Interviewer: The target is a bacterial DNA-binding protein: MTEAARVQPATGELCLPLADDLLRGADAIAEFIFGSAKHRRKIYYYANDAKIRMPHFRIGSVICARKSTLLEWVSRQENMR

The starting binder is a nanobody: EVQLVESGGGLVQPGGSLRLSCAASGFTFSNLFMSWVRQAPGKGLEWVAVIDWISRYTDYVDSVKGRFTISRDNAKKSLYLQMNSLRAEDTAVYYCARVTLLQLLSGFEDAVRGQGTLVTVSS

Predicted complex (target, then binder):
């Protein structure tokens, strides 16, 4: 079992320190999910407008996410169908 | 632009060892999973090994477990594959692959990879 179903709430397998798990800014999140910062507009769509919204938080005005939480979020979308 | 350059391939006899290297640029190497994949002559792409961004989680295809070791050096933006006890069926072009979240879930066929380095295991 390599998927995120082995669960702490909102995180997959282990609680990482934030410093090891942080994506700061839409560019970093887009690179992590889609492979390029050119997809930054999709990050705002998934954070604000998608029916099942991307987990995120803000530090000041900067959108942030945890790598582990994003992995769980995408895994749950695949299972909902 | 993403660049991945593999090196270290060559001809080796069965039972031998090789160490593959991959130099990465054009993306935030320390944020991403990295992987080795391979393609044997006349075959499709096969996932070999994967490593997370802090080297805490690794995994391997069953046929190489205990013989191959994936590692990375984030300061040097480099990925490595130590291959021991090589067998004829390990003959393939080996590719370093950058792995996005979507590719972890859907497969590595669309992952960005380099030109590859040929490993030939033959008597």
């Amino acid at each position: 079992m390599t998927e995120a179903a082995r669960v702490q709430p909102a995180t997959g397998e282990l609680c990482l320190p934030l410093a090891d798990d942080l994506l700061r800014g839409a560019d970093a999140i887009a690179e992590f999910i889609f492979g390029s910062a050119k997809h930054r507009r999709k990050i705002y769509y998934y954070a604000n407008d998608a029916k099942i919204r991307m987990p995120h938080f803000r530090i000041g005005s900067v959108i942030c996410a945890r790598k582990s939480t994003l992995l769980e979020w995408v895994s749950r979308q695949e299972n909902m169908r | 632009e993403v660049q991945l350059v593999e090196s270290g391939g060559g001809l080796v006899q069965p039972g031998g060892s090789l160490r593959l290297s991959c130099a990465a640029s054009g993306f935030t190497f320390s944020n991403l999973f990295m992987s080795w994949v391979r393609q044997a002559p006349g075959k499709g792409l096969e996932w070999v090994a994967v490593i997370d961004w802090i080297s805490r989680y690794t995994d391997y295809v069953d046929s190489v477990k205990g013989r191959f070791t994936i590692s990375r050096d984030n300061a040097k933006k480099s990925l490595y594959l130590q291959m021991n006890s090589l067998r004829a069926e390990d003959t393939a072009v080996y590719y370093c692959a950058r792995v996005t979240l979507l590719q972890l879930l859907s497969g590595f066929e669309d992952a960005v990879r380099g030109q590859g380095t040929l490993v030939t295991v033959s008597s």

Where do they meet?

Designer: The site is largely helical. The binder's CDR3 lies against target residues F32 to G35 and L70, L71 and V74, while CDR1 and CDR2 reach target L16, D20, E31 and K67. Numbering is sequential along each chain, not by an antibody scheme. Every structure and binding outcome here is predicted, not measured.

Interviewer: Binder L32, in CDR1, touches target F32. Does L32->M bring stronger binding?

Designer: Yes, stronger binding is predicted, and this becomes the working design. Methionine keeps target F32 and adds E31, probably because its longer, flexible chain reaches further along the surface.

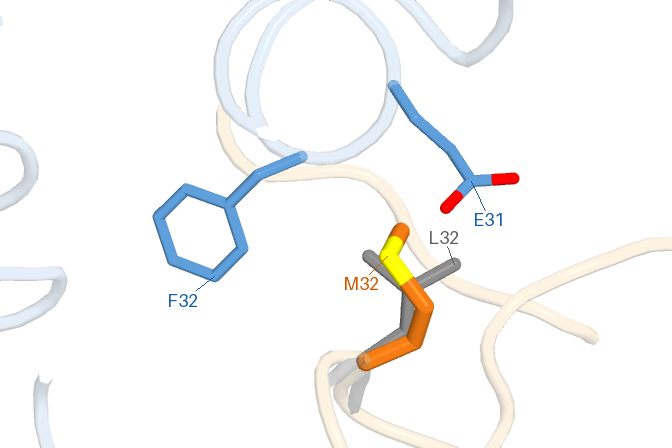
L32->M beside target E31 and F32, with the old side chain gray, the new one orange and target residues blue. Here and below, any dashes link polar atoms that lie close in one sampled model; the discussion ignores those that don't recur across predictions.

Interviewer: Binder R98, in CDR3, rests against target G35 and hydrogen-bonds to its backbone. Is R98->Q expected to enhance or reduce affinity?

Designer: It is expected to reduce it, so R98 stays. Glutamine only grazes G35 and seems too short to keep the hydrogen bond.

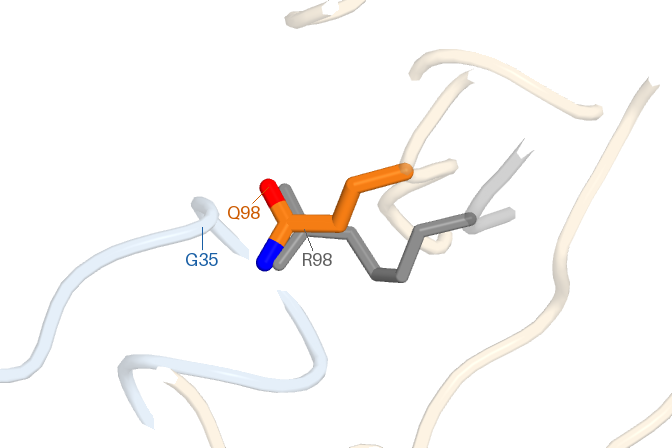
R98->Q beside target G35.

Interviewer: Binder M32 touches target E31 and F32, and T100 in CDR3 touches target F34. True or false: M32->I + T100->L would boost affinity.

Designer: False; predicted affinity falls sharply, and the pair is dropped. No reliable bound arrangement emerges, so contacts cannot explain the loss, and neither substitution can be singled out.

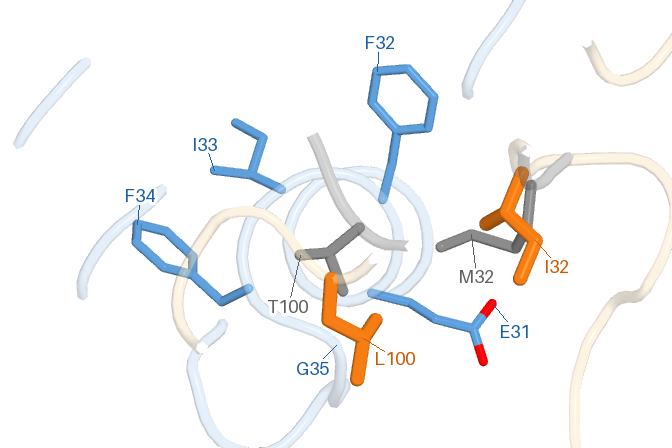
M32->I + T100->L laid onto the earlier design's pose, with target E31 to G35.

Interviewer: How does T100->S, at that same contact with target F34, affect the bound state?

Designer: Its modelled stability is about the same, so T100 remains. Serine still touches F34. Binder R98 gains a salt bridge to target E31 but loses its packing against G35, and binder T28 loses a hydrogen bond to E31. These shifts may cancel.

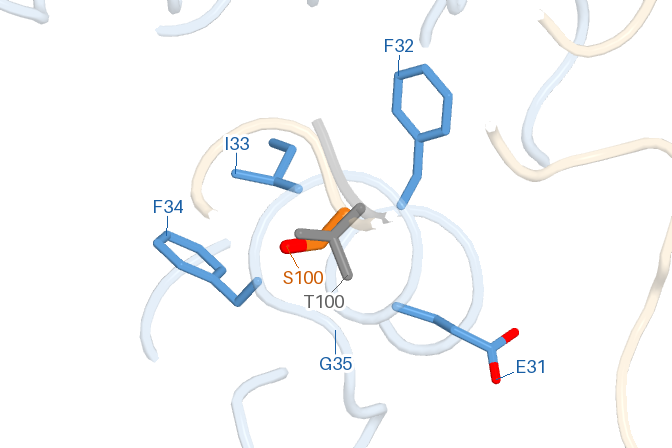
T100->S with target E31 to G35.

Interviewer: Binder T28, in CDR1, hydrogen-bonds to target E31 through backbone and side chain. Does T28->H strengthen binding?

Designer: No; predicted binding roughly matches the working design, which keeps T28. Histidine preserves both bonds and also leans on E31, apparently to little benefit.

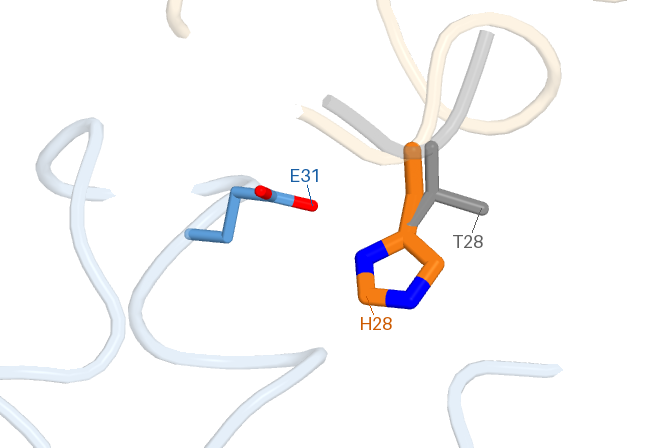
T28->H beside target E31.

Interviewer: Back to binder R98 and its bond to target G35. Should R98->S raise or lower affinity?

Designer: It is expected to lower it, and arginine is retained. Serine makes no lasting contact with the target. As with glutamine, the likely problem is losing arginine's reach, and perhaps its charge near target E31.

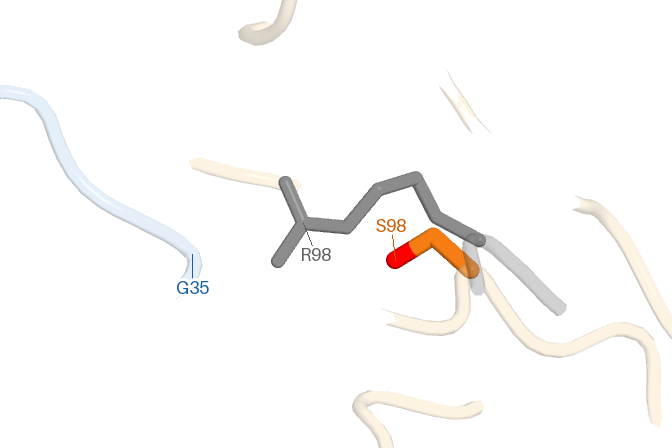
R98->S beside target G35.

Interviewer: In CDR3, T100 touches target F34, while S106 just brushes target R6. True or false: T100->R + S106->E would increase affinity.

Designer: False; computed affinity drops steeply, and neither is kept. New charges could be costly beside a hydrophobic patch, but with no dependable placement of the binder, that is only a guess about the pair.

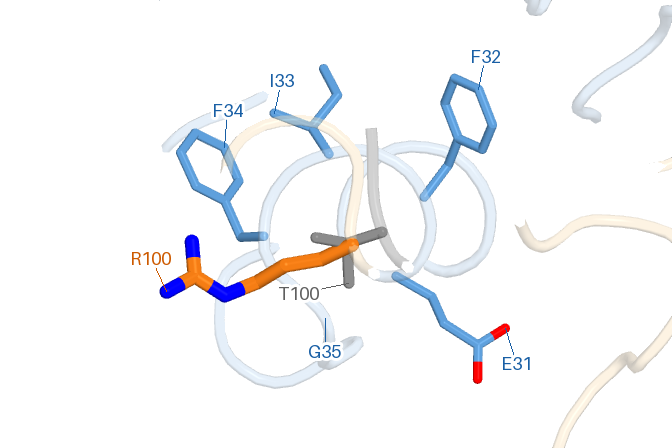
T100->R with target E31 to G35.

Interviewer: What does T100->Y, putting a ring next to target F34, do to the bound state?

Designer: Its predicted stability hardly moves, so the working design stands. Tyrosine spreads across target I33, F34 and G35. Contacts are gained elsewhere, including a salt bridge from binder R98 to target E31, but binder T28, N31 and I54 each give something up. A large residue evidently fits without a net gain.

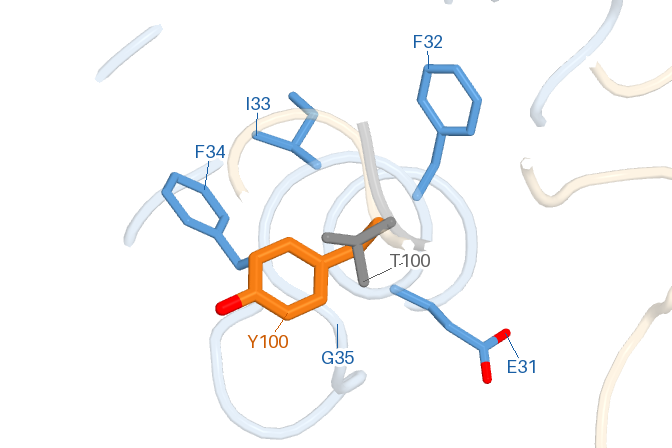
T100->Y with target E31 to G35.

Interviewer: Binder L105, in CDR3, sits against target V74. Does L105->F make binding stronger?

Designer: Yes, binding is predicted to strengthen, and F105 joins M32 in the working design. The ring covers target L71, V74, S75 and E78. Those residues share one face of a helix, which a broad aromatic side chain probably covers better than leucine.

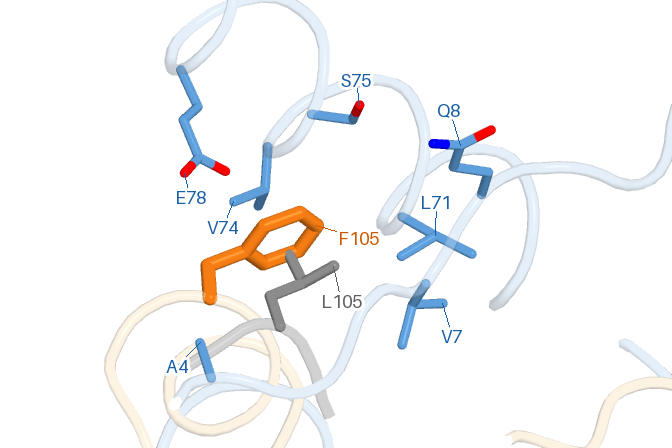
L105->F with target residues including L71, V74, S75 and E78.

Interviewer: Binder T100 touches target F34. Binder L102 touches target I33 and F34, with a backbone hydrogen bond to I33. Is T100->V + L102->M affinity-enhancing or affinity-reducing?

Designer: It is expected to be reducing, so both are left out. Valine adds target I33 and G35, and methionine adds target V74 while keeping leucine's contacts. The wider contact does not explain the loss, and either substitution could be responsible.

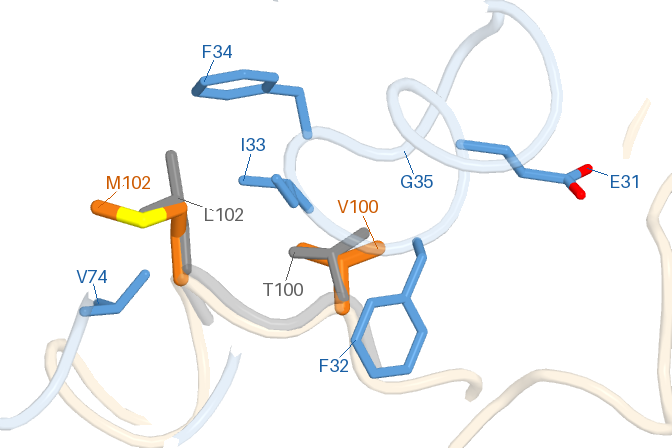
T100->V + L102->M with target E31 to G35 and V74.

Interviewer: Binder L101 nestles among target F32, I33, L70, L71 and V74, its backbone bonded to that of F32. Its neighbour L102 meets target I33 and F34. True or false: L101->F + L102->I would improve affinity.

Designer: False; modelled affinity goes far down, and both leucines stay. The new residues keep the same partners, but binder W53 loses target F32, and binder F105 loses target S75. The ring might crowd a snug hydrophobic pocket, though this variant alone cannot separate the substitutions.

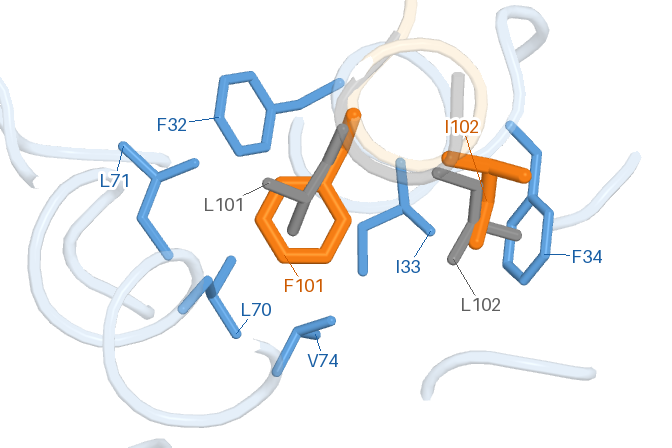
L101->F + L102->I with target F32, I33, F34, L70, L71 and V74.

Interviewer: How would you characterise L102->I alone, against target I33 and F34?

Designer: The bound state is predicted to be about as stable, and L102 stays. Isoleucine keeps both contacts and the backbone bond. That points to L101->F, alone or in combination, as the source of the previous loss.

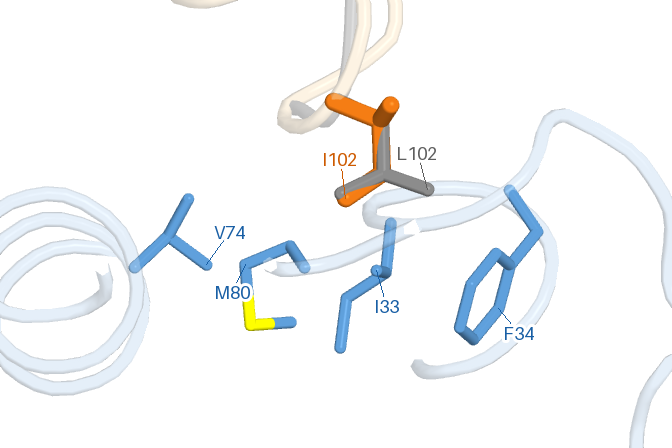
L102->I with target I33, F34, V74 and M80.

Interviewer: Binder T100 touches target F34, and binder S106 now skims target A4. Does T100->S + S106->H give stronger binding?

Designer: Yes, stronger binding is predicted, and both enter the working design. Serine keeps F34, while histidine lies against target E78 and hydrogen-bonds to it. Other contacts shift: binder S30 gains a backbone hydrogen bond to target K67, for example, while binder L102 stops packing against target I33. Since T100->S alone is neutral in an earlier background, histidine is the likelier contributor, but it is never tested alone.

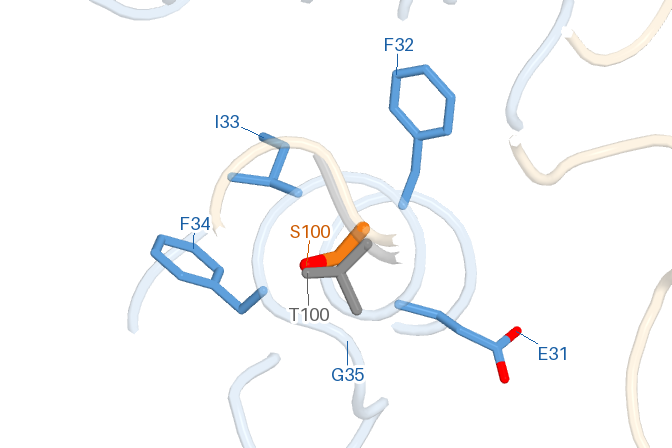
T100->S with target E31 to G35.

Interviewer: Binder F33, in CDR1, contacts target V7, F32 and L71. Would F33->T enhance or reduce affinity?

Designer: A large reduction is expected, so phenylalanine stays. Threonine has no stable hold on the target, binder W53 loses its hydrogen bond to target D20, and binder L101 loses a backbone bond to target I33. The ring probably fills space between target segments and steadies the neighbouring loops.

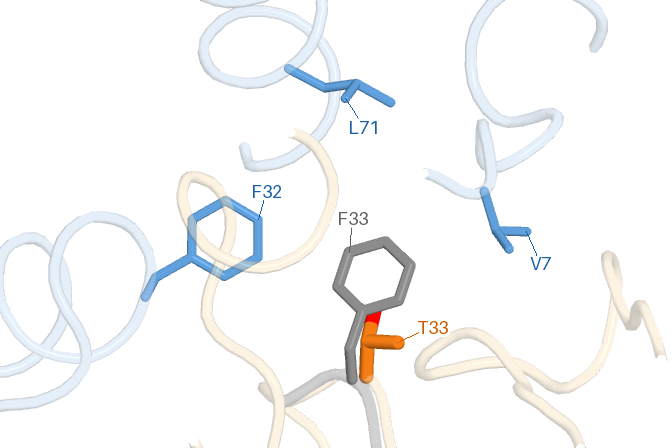
F33->T with target V7, F32 and L71.

Interviewer: Binder Y57, in CDR2, rests on target V7. True or false: Y57->R would raise affinity.

Designer: False; predicted affinity stays about level, and Y57 remains. Arginine still touches V7, perhaps through its hydrocarbon stem. Binder L104 gains a backbone hydrogen bond to target A5, without evident benefit.

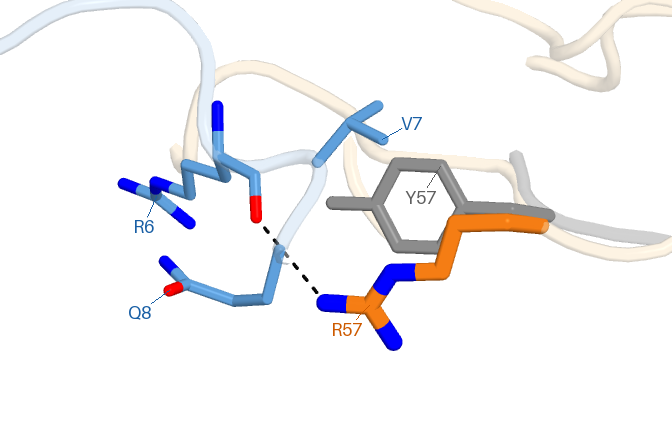
Y57->R with target R6, V7 and Q8.

Interviewer: Binder D110, in CDR3, has no persistent target contact. What is the impact of D110->G on the bound state?

Designer: Its computed stability is essentially unaltered, so D110 stays. Glycine makes no steady contact either, and binder W47 loses target A5. The position probably lies too far from the target to matter much.

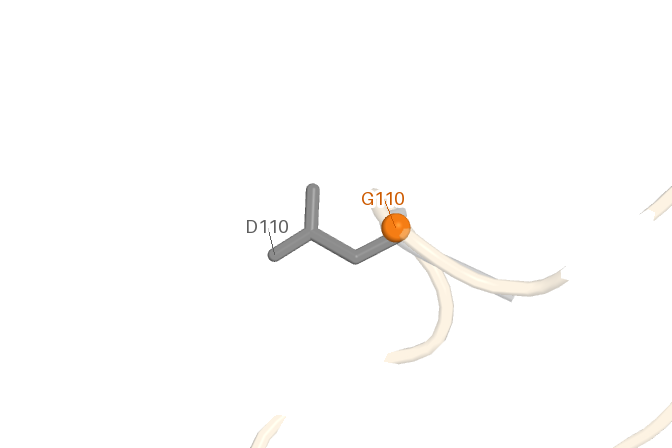
D110->G, with no target residue close enough to be drawn.

Interviewer: Which design is best overall?

Designer: The one carrying L32->M + T100->S + L105->F + S106->H, with a confidently modelled interface and far better predicted binding than the start: EVQLVESGGGLVQPGGSLRLSCAASGFTFSNMFMSWVRQAPGKGLEWVAVIDWISRYTDYVDSVKGRFTISRDNAKKSLYLQMNSLRAEDTAVYYCARVSLLQLFHGFEDAVRGQGTLVTVSS

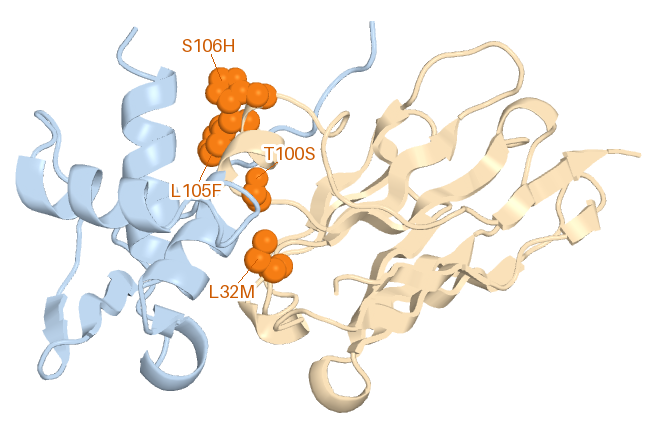
The final complex, with the target pale blue, the binder pale orange and side chains that differ from the start as orange spheres.

Interviewer: What does this target want from a binder?

Designer: The predictions favor a closely fitted hydrophobic centre. That means the binder's aromatic F33 against target V7, F32 and L71, and binder L101 among target F32, I33, L70, L71 and V74, with backbone hydrogen bonds from binder L101 and L102. Binder W53 also makes broad contact, though it is never varied.

Around that centre, they favor a flexible methionine at binder position 32, arginine at 98 reaching target G35 and E31, and phenylalanine at 105 along the target helix. Histidine at 106, bonding to target E78, is favored together with serine at 100. The single substitutions tried at binder positions 28, 57, 100, 102 and 110 make little difference.

The predictions argue against shrinking binder F33, shortening R98 and, probably, enlarging L101. They also disfavor M32->I + T100->L, T100->R + S106->E and T100->V + L102->M as pairs. Touching more of the target does not by itself improve predicted binding.